# Nanobody design against a death-on-curing family toxin

This site asks a binder to cover exposed aromatic and aliphatic side chains on neighbouring helices while accommodating the polar and charged groups among and around them. Burying the first kind is generally favourable, but burying the second without a partner is costly. The target is a type II toxin-antitoxin system death-on-curing family toxin from Negativicutes, possibly a single domain of it, and the binder is a nanobody.

Target sequence: MNYITLAMALEKHEYIIQVSGGLHGIVPDNQQHLESLLLFVQDDVYYPSFIEKLAFLTYMITKDHIFIDGNKRTAIAIGAYFMAINDYDDLIPRYMAEMENYVVWAMENRINRDDLIEKIGFIILDVEETEEFTLRIINKISDN

Starting nanobody: EVQLVESGGGLVQAGGSLRLSCVASGIDVERSFMAWYRQPPGNERDWVATISPTIIAYADSVKGRFTVSRDNAKNTLYLQMNSLEPEDTATYYCWDWRNEIWGQGTLVTVSS

Every structure here is predicted, and each verdict on binding is computed from the modelled interface, not measured. Residues are numbered sequentially along each chain, without an antibody numbering scheme. All edits are to the nanobody, and each variant is made from and compared with the baseline, the best design up to that point.

1. The first variant changes threonine 54 to asparagine and isoleucine 56 to tyrosine in CDR2, and glutamate 100 to phenylalanine in CDR3. Thr54 hydrogen-bonds to target Asp43, Ile56 grazes target Phe40, and Glu100 rests against and hydrogen-bonds to target Tyr59 while pairing with target Lys63. The variant is far less likely to bind, by the model, and no reliable pose emerges. Losing Glu100's polar contacts may contribute, but the edits cannot be separated.

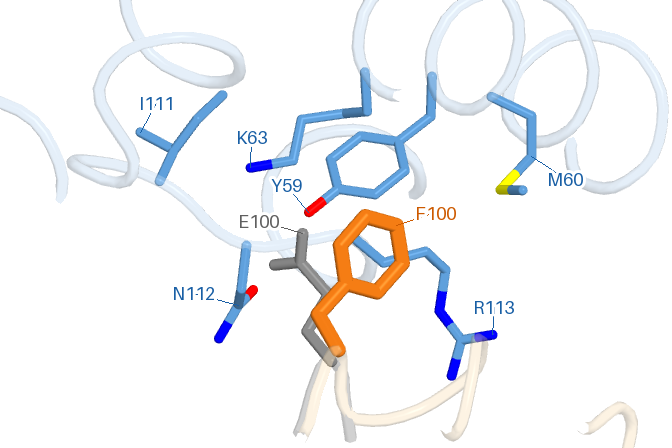
Glutamate 100 to phenylalanine, laid onto the earlier design's pose near target Tyr59, Lys63 and Arg113, with the old side chain gray, the new one orange and target residues blue. In every panel, a dashed line is a polar contact in that particular model; some don't hold up in repeat predictions, and the text doesn't count them.

2. Phenylalanine 33 to tyrosine in CDR1 comes with isoleucine 56 to threonine and glutamate 100 to aspartate. Phe33 lies against target Phe40, Tyr46 and Phe56, with a backbone hydrogen bond to Tyr46; Ile56 and Glu100 sit as above. By the model, this design is more likely to bind, and it becomes the baseline. Tyr33 keeps all three aromatic partners without the backbone bond, Thr56 brushes target Gln32, and Asp100 moves to target Arg113. Nearby, the binder's Ile55 gains target Ser36, though hydrogen bonds to target Asp43 and Gln32 disappear. Preserving the ring while bringing an acid beside an arginine plausibly helps, but no edit earns sole credit.

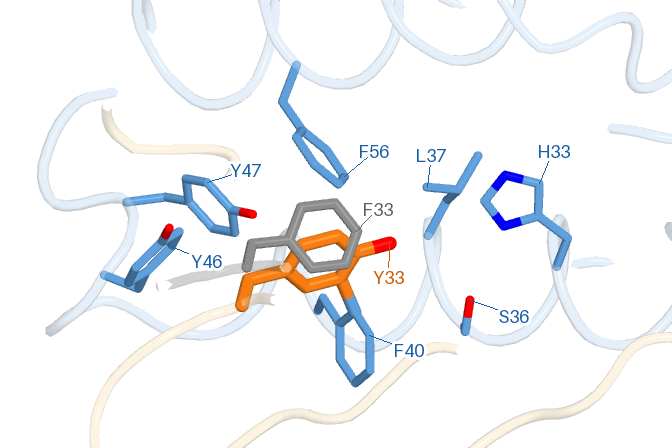
Phenylalanine 33 to tyrosine, with target Ser36, Phe40, Tyr46 and Phe56.

3. The edits are isoleucine 55 to leucine and alanine 59 to lysine in CDR2, and aspartate 96 to phenylalanine in CDR3. Ile55 covers target Ser36, Leu39 and Phe40, Ala59 meets target Asp29, and Asp96 just reaches target Tyr46. The model rates the result less likely to bind. Lys59 forms a salt bridge with target Asp29 and a hydrogen bond to Asn30, but Leu55 loses Ser36 and Phe96 finds no stable partner. An exposed salt bridge may be worth too little to offset the other changes.

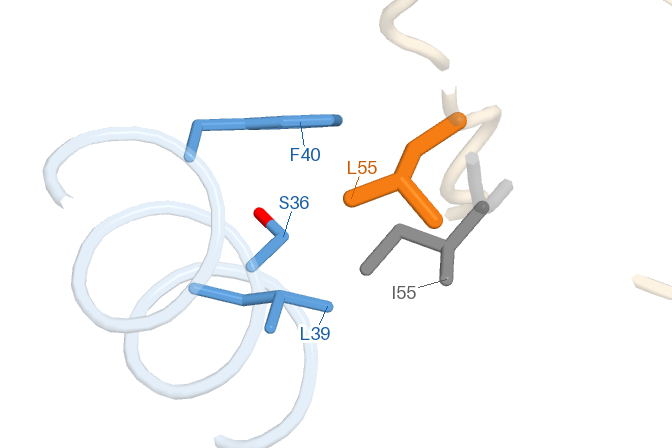
Isoleucine 55 to leucine, beside target Ser36, Leu39 and Phe40.

4. Isoleucine 55 to glutamate is paired with tryptophan 95 to phenylalanine in CDR3. Ile55 occupies the same patch, and Trp95 leans on target Met60. Binding is much less likely, by the model, which cannot place the nanobody with confidence. A carboxylate beside target Leu39 and Phe40 is a reasonable suspect, although the smaller ring at 95 may also matter.

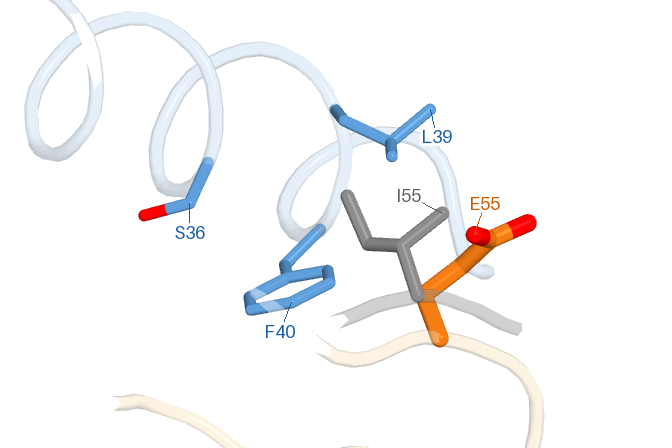
Isoleucine 55 to glutamate, with target Ser36, Leu39 and Phe40.

5. This variant combines methionine 34 to isoleucine in CDR1, isoleucine 55 to arginine and tryptophan 97 to phenylalanine in CDR3. Met34 has no lasting target contact, Ile55 is as before, and Trp97 spans target Tyr46, Tyr47, Phe56, Tyr59, Met60 and Arg113. Its modelled chance of binding falls. Phe97 retains only target Phe56 and a backbone bond to Arg113, Arg55 keeps only target Phe40, and Ile34 makes no stable contact. The loss of buried surface at 97 and 55 probably explains the decline.

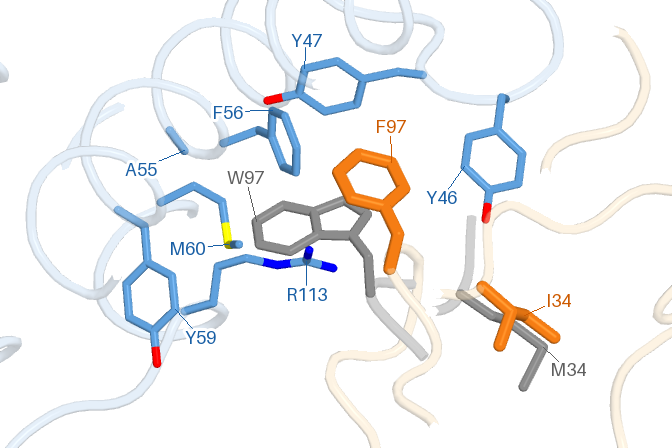
Tryptophan 97 to phenylalanine and methionine 34 to isoleucine, with target Tyr46, Phe56, Tyr59, Met60 and Arg113.

6. Serine 52 to isoleucine in CDR2 accompanies asparagine 99 to aspartate in CDR3. Ser52 sits against target Phe40, and Asn99 lightly touches target Arg113. The pair leaves the design far less likely to bind, by the model, with no dependable pose. A branched side chain may crowd the space at 52, but there are no new contacts to confirm this.

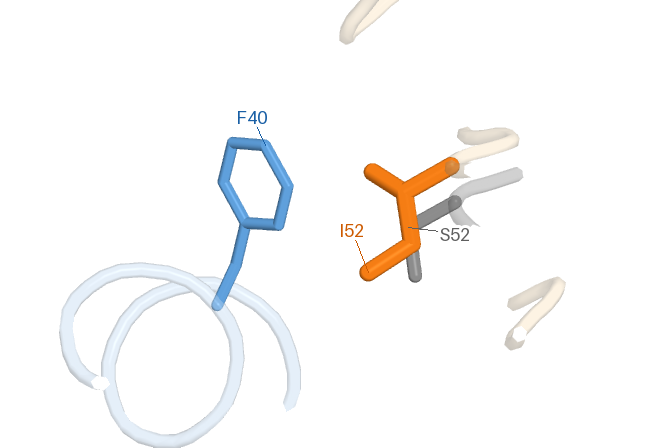
Serine 52 to isoleucine, next to target Phe40.

7. Arginine 31 to leucine in CDR1 is made with alanine 59 to phenylalanine. Arg31 skims target Tyr46, and Ala59 lies against target Asp29. The predicted likelihood of binding drops sharply, and the model settles on no trustworthy pose. A large ring may fit poorly against the target's polar loop, though Leu31 could share responsibility.

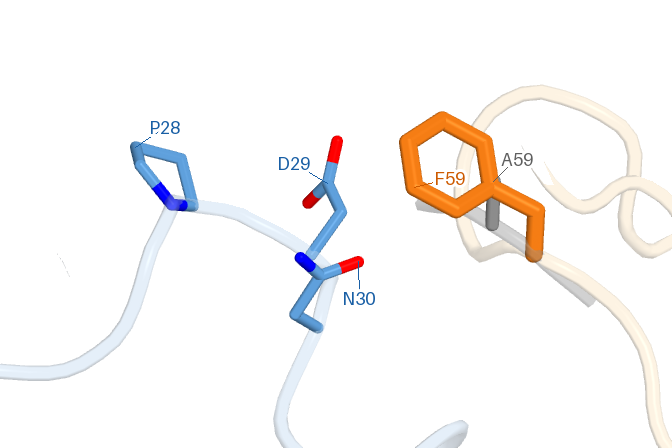
Alanine 59 to phenylalanine, near target Pro28, Asp29 and Asn30.

8. The single edit is arginine 98 to valine in CDR3. Arg98 lies on target Tyr46, makes backbone hydrogen bonds to Tyr46 and Arg113, and forms a salt bridge with target Glu52. By the model, the variant is less likely to bind. Val98 keeps the Tyr46 packing and the bond to Arg113, but loses the other two interactions. That seems to outweigh new hydrogen bonds from the binder's Arg31 to target Tyr46 and its Asp60 to target Gln32.

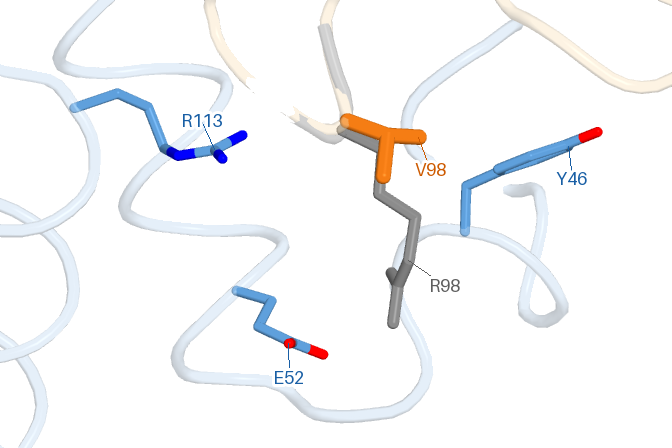
Arginine 98 to valine, with target Tyr46, Glu52 and Arg113.

9. Asparagine 99 to glutamine lengthens a side chain that has only marginal contact with target Arg113. This design is more likely to bind, by the model, and becomes the baseline. Gln99 touches Arg113 just as lightly, so its contacts do not explain the gain. Some neighbouring contacts differ in the new baseline, which may reflect a small shift in the pose.

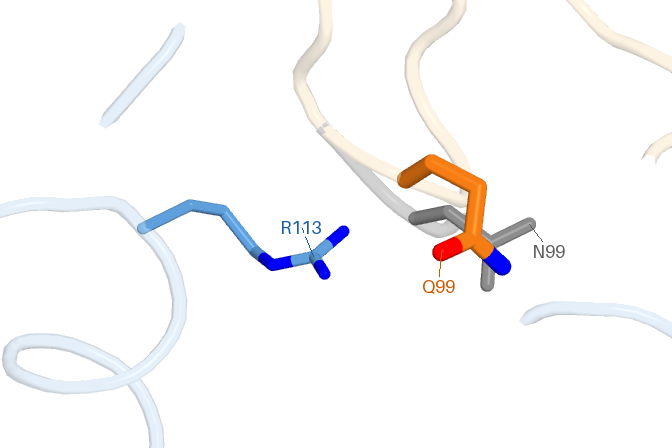
Asparagine 99 to glutamine, near target Arg113.

10. The edits are tyrosine 33 to valine, isoleucine 55 to phenylalanine and tryptophan 97 to aspartate. Tyr33 now hydrogen-bonds to target Ser36 and rests on Phe40, and Ile55 holds its usual patch. Trp97 covers target Tyr47, Phe56, Tyr59, Met60 and Arg113. The model finds binding far less likely. Asp97 gains a salt bridge with target Arg113 and keeps hydrogen bonds to it and Tyr47, but gives up the packing. Val33 touches only target Tyr46, and Phe55 misses Ser36. One ion pair probably cannot replace two buried aromatic side chains.

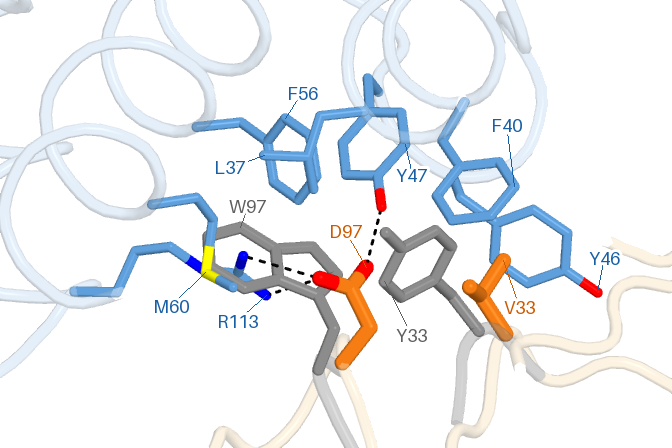
Tryptophan 97 to aspartate and tyrosine 33 to valine, with target Phe40, Tyr46, Tyr47, Met60 and Arg113.

11. Serine 52 to valine joins isoleucine 55 to arginine. Both original residues touch target Phe40, and Ile55 also meets Ser36 and Leu39. The combination is less likely to bind, by the model. Val52 keeps Phe40 and Arg55 keeps Leu39 and Phe40, but the Ser36 contact goes. The binder's Ala57 and Tyr58 also release target Gln32, suggesting that CDR2 sits differently on the helix.

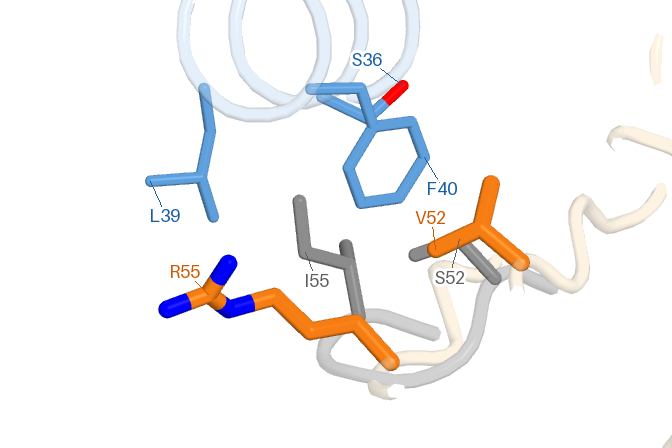
Isoleucine 55 to arginine and serine 52 to valine, beside target Ser36, Leu39 and Phe40.

12. This variant changes arginine 31 to histidine, isoleucine 55 to threonine and threonine 56 to isoleucine. Arg31 makes a backbone hydrogen bond to target Tyr46, Ile55 is on its patch, and Thr56 grazes target Gln32. Binding becomes less likely in the model. His31 only brushes Tyr46, Thr55 loses target Ser36, and Ile56 has no consistent contact. Ala57 and Tyr58 again leave target Gln32, so several small losses may add up.

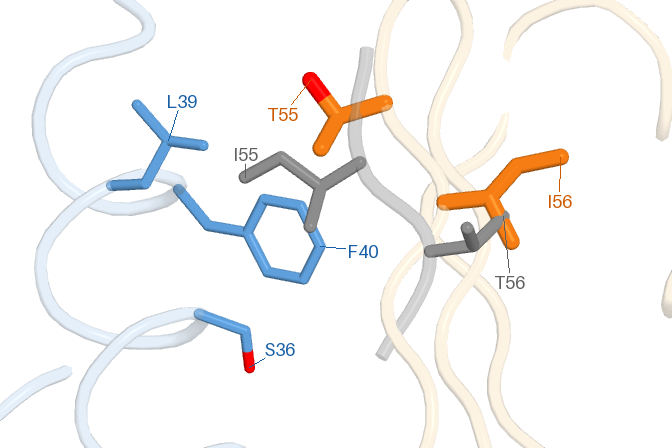
Isoleucine 55 to threonine and threonine 56 to isoleucine, with target Ser36, Leu39 and Phe40.

13. Tyrosine 33 to tryptophan is combined with alanine 59 to phenylalanine. Tyr33 engages target Ser36 and Phe40, and Ala59 touches target Asp29. By the model, this variant is far less likely to bind, and its pose is unresolved. Phe59 also appears in variant 7, with the same result, which casts suspicion on it without clearing Trp33.

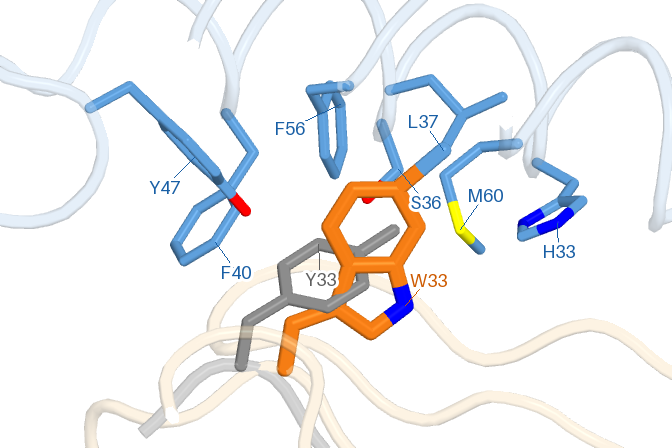
Tyrosine 33 to tryptophan, among target His33, Ser36, Leu37 and Phe40.

14. Tryptophan 95 to asparagine comes with arginine 98 to valine. Trp95 rests on target Met60, while Arg98 lies on target Tyr46 and bonds through the backbone to Arg113. The design is far more likely to bind, by the model, and becomes the baseline. Asn95 has no stable target contact, but Val98 now lies against target Phe40 and Tyr46, with a backbone bond to Tyr47. The binder's Trp97 gains target His33, Ser36 and Leu37, while Ser52 leaves target Phe40 and Ile55 leaves Leu39. Removing the bulk at 95 may let CDR3 settle against the helix. Val98 alone is unfavourable in variant 8, so its value appears to depend on context: here it has Asn95 and Gln99 nearby, and Arg98 has no salt bridge to lose.

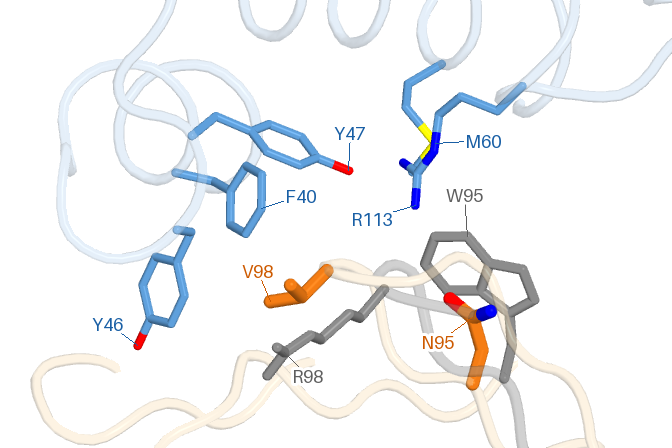
Arginine 98 to valine and tryptophan 95 to asparagine, with target Phe40, Tyr46, Tyr47 and Met60.

15. The edits are arginine 31 to glutamine and alanine 59 to glycine. Arg31 has its backbone bond to target Tyr46, and Ala59 sits against target Asp29. The model judges this variant less likely to bind. Gln31 preserves the bond, while Gly59 only grazes Asp29. Losing the methyl group may loosen this edge, although the lost charge at 31 could also count.

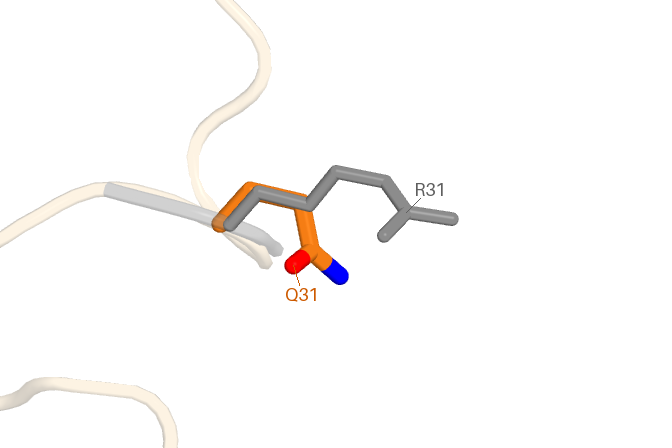
Arginine 31 to glutamine, with no target residue close enough to be drawn.

16. Isoleucine 55 to methionine is paired with valine 98 to aspartate. Ile55 touches target Ser36, and Val98 lies against target Phe40 and Tyr46 with its backbone bonded to Tyr47. The result is much less likely to bind, by the model. Met55 trades Ser36 for target Leu39 and Phe40. Asp98 keeps Tyr46 and pairs with target Arg113, but loses Phe40 and the Tyr47 bond. Trp97 also leaves target Ser36, so the charge may draw CDR3 out of its nonpolar seat.

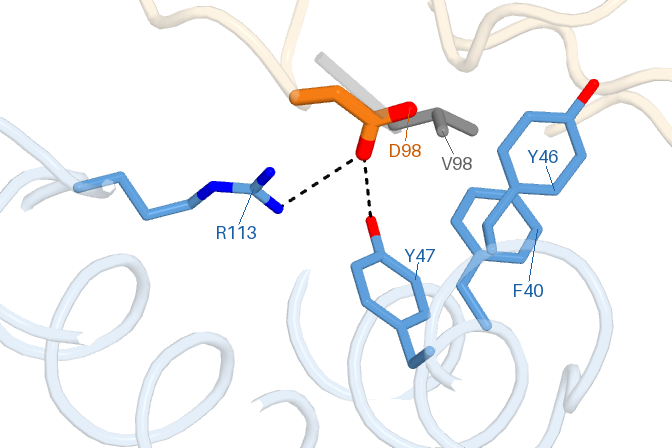
Valine 98 to aspartate, with target Phe40, Tyr46, Tyr47 and Arg113.

The best design overall is variant 14, which carries Tyr33, Thr56, Asn95, Val98, Gln99 and Asp100. By the model it is far more likely to bind than the starting nanobody, and its interface is predicted with confidence.

Final nanobody: EVQLVESGGGLVQAGGSLRLSCVASGIDVERSYMAWYRQPPGNERDWVATISPTITAYADSVKGRFTVSRDNAKNTLYLQMNSLEPEDTATYYCNDWVQDIWGQGTLVTVSS

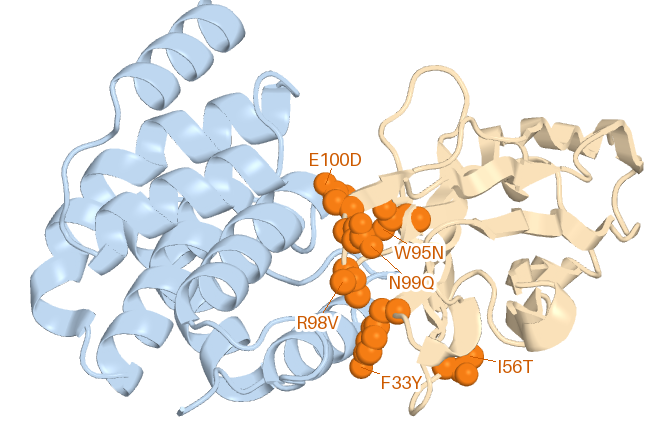
The whole final complex, with the target pale blue, the binder pale orange and the side chains that differ from the start as orange spheres.

The predictions favour a nonpolar core built around target Phe40 and Tyr46. On the binder, that means tyrosine at 33, valine at 98 together with asparagine at 95, and tryptophan at 97, reaching target His33, Ser36, Leu37, Phe40 and Met60. They also favour isoleucine at 55 against target Ser36: every variant replacing it fares worse, though always alongside other edits.

At the rim, the favoured design keeps serine at 52 and alanine at 59, with glutamine at 99 and aspartate at 100 near target Arg113. The binder's Tyr37 hydrogen-bonds to target Asp64, its Trp47 covers target Gln32 and His33, and its residues 57 to 61 hold target Gln32 and Asp29, largely through the backbone. The predictions argue against bulk at 52 or 59, a smaller side chain at 97, and acids at 55, 97 or 98, though these cautions rest on combined edits. No variant whose edited residue gains a salt bridge is predicted to improve, so the model gives little reason to trade packing for charge.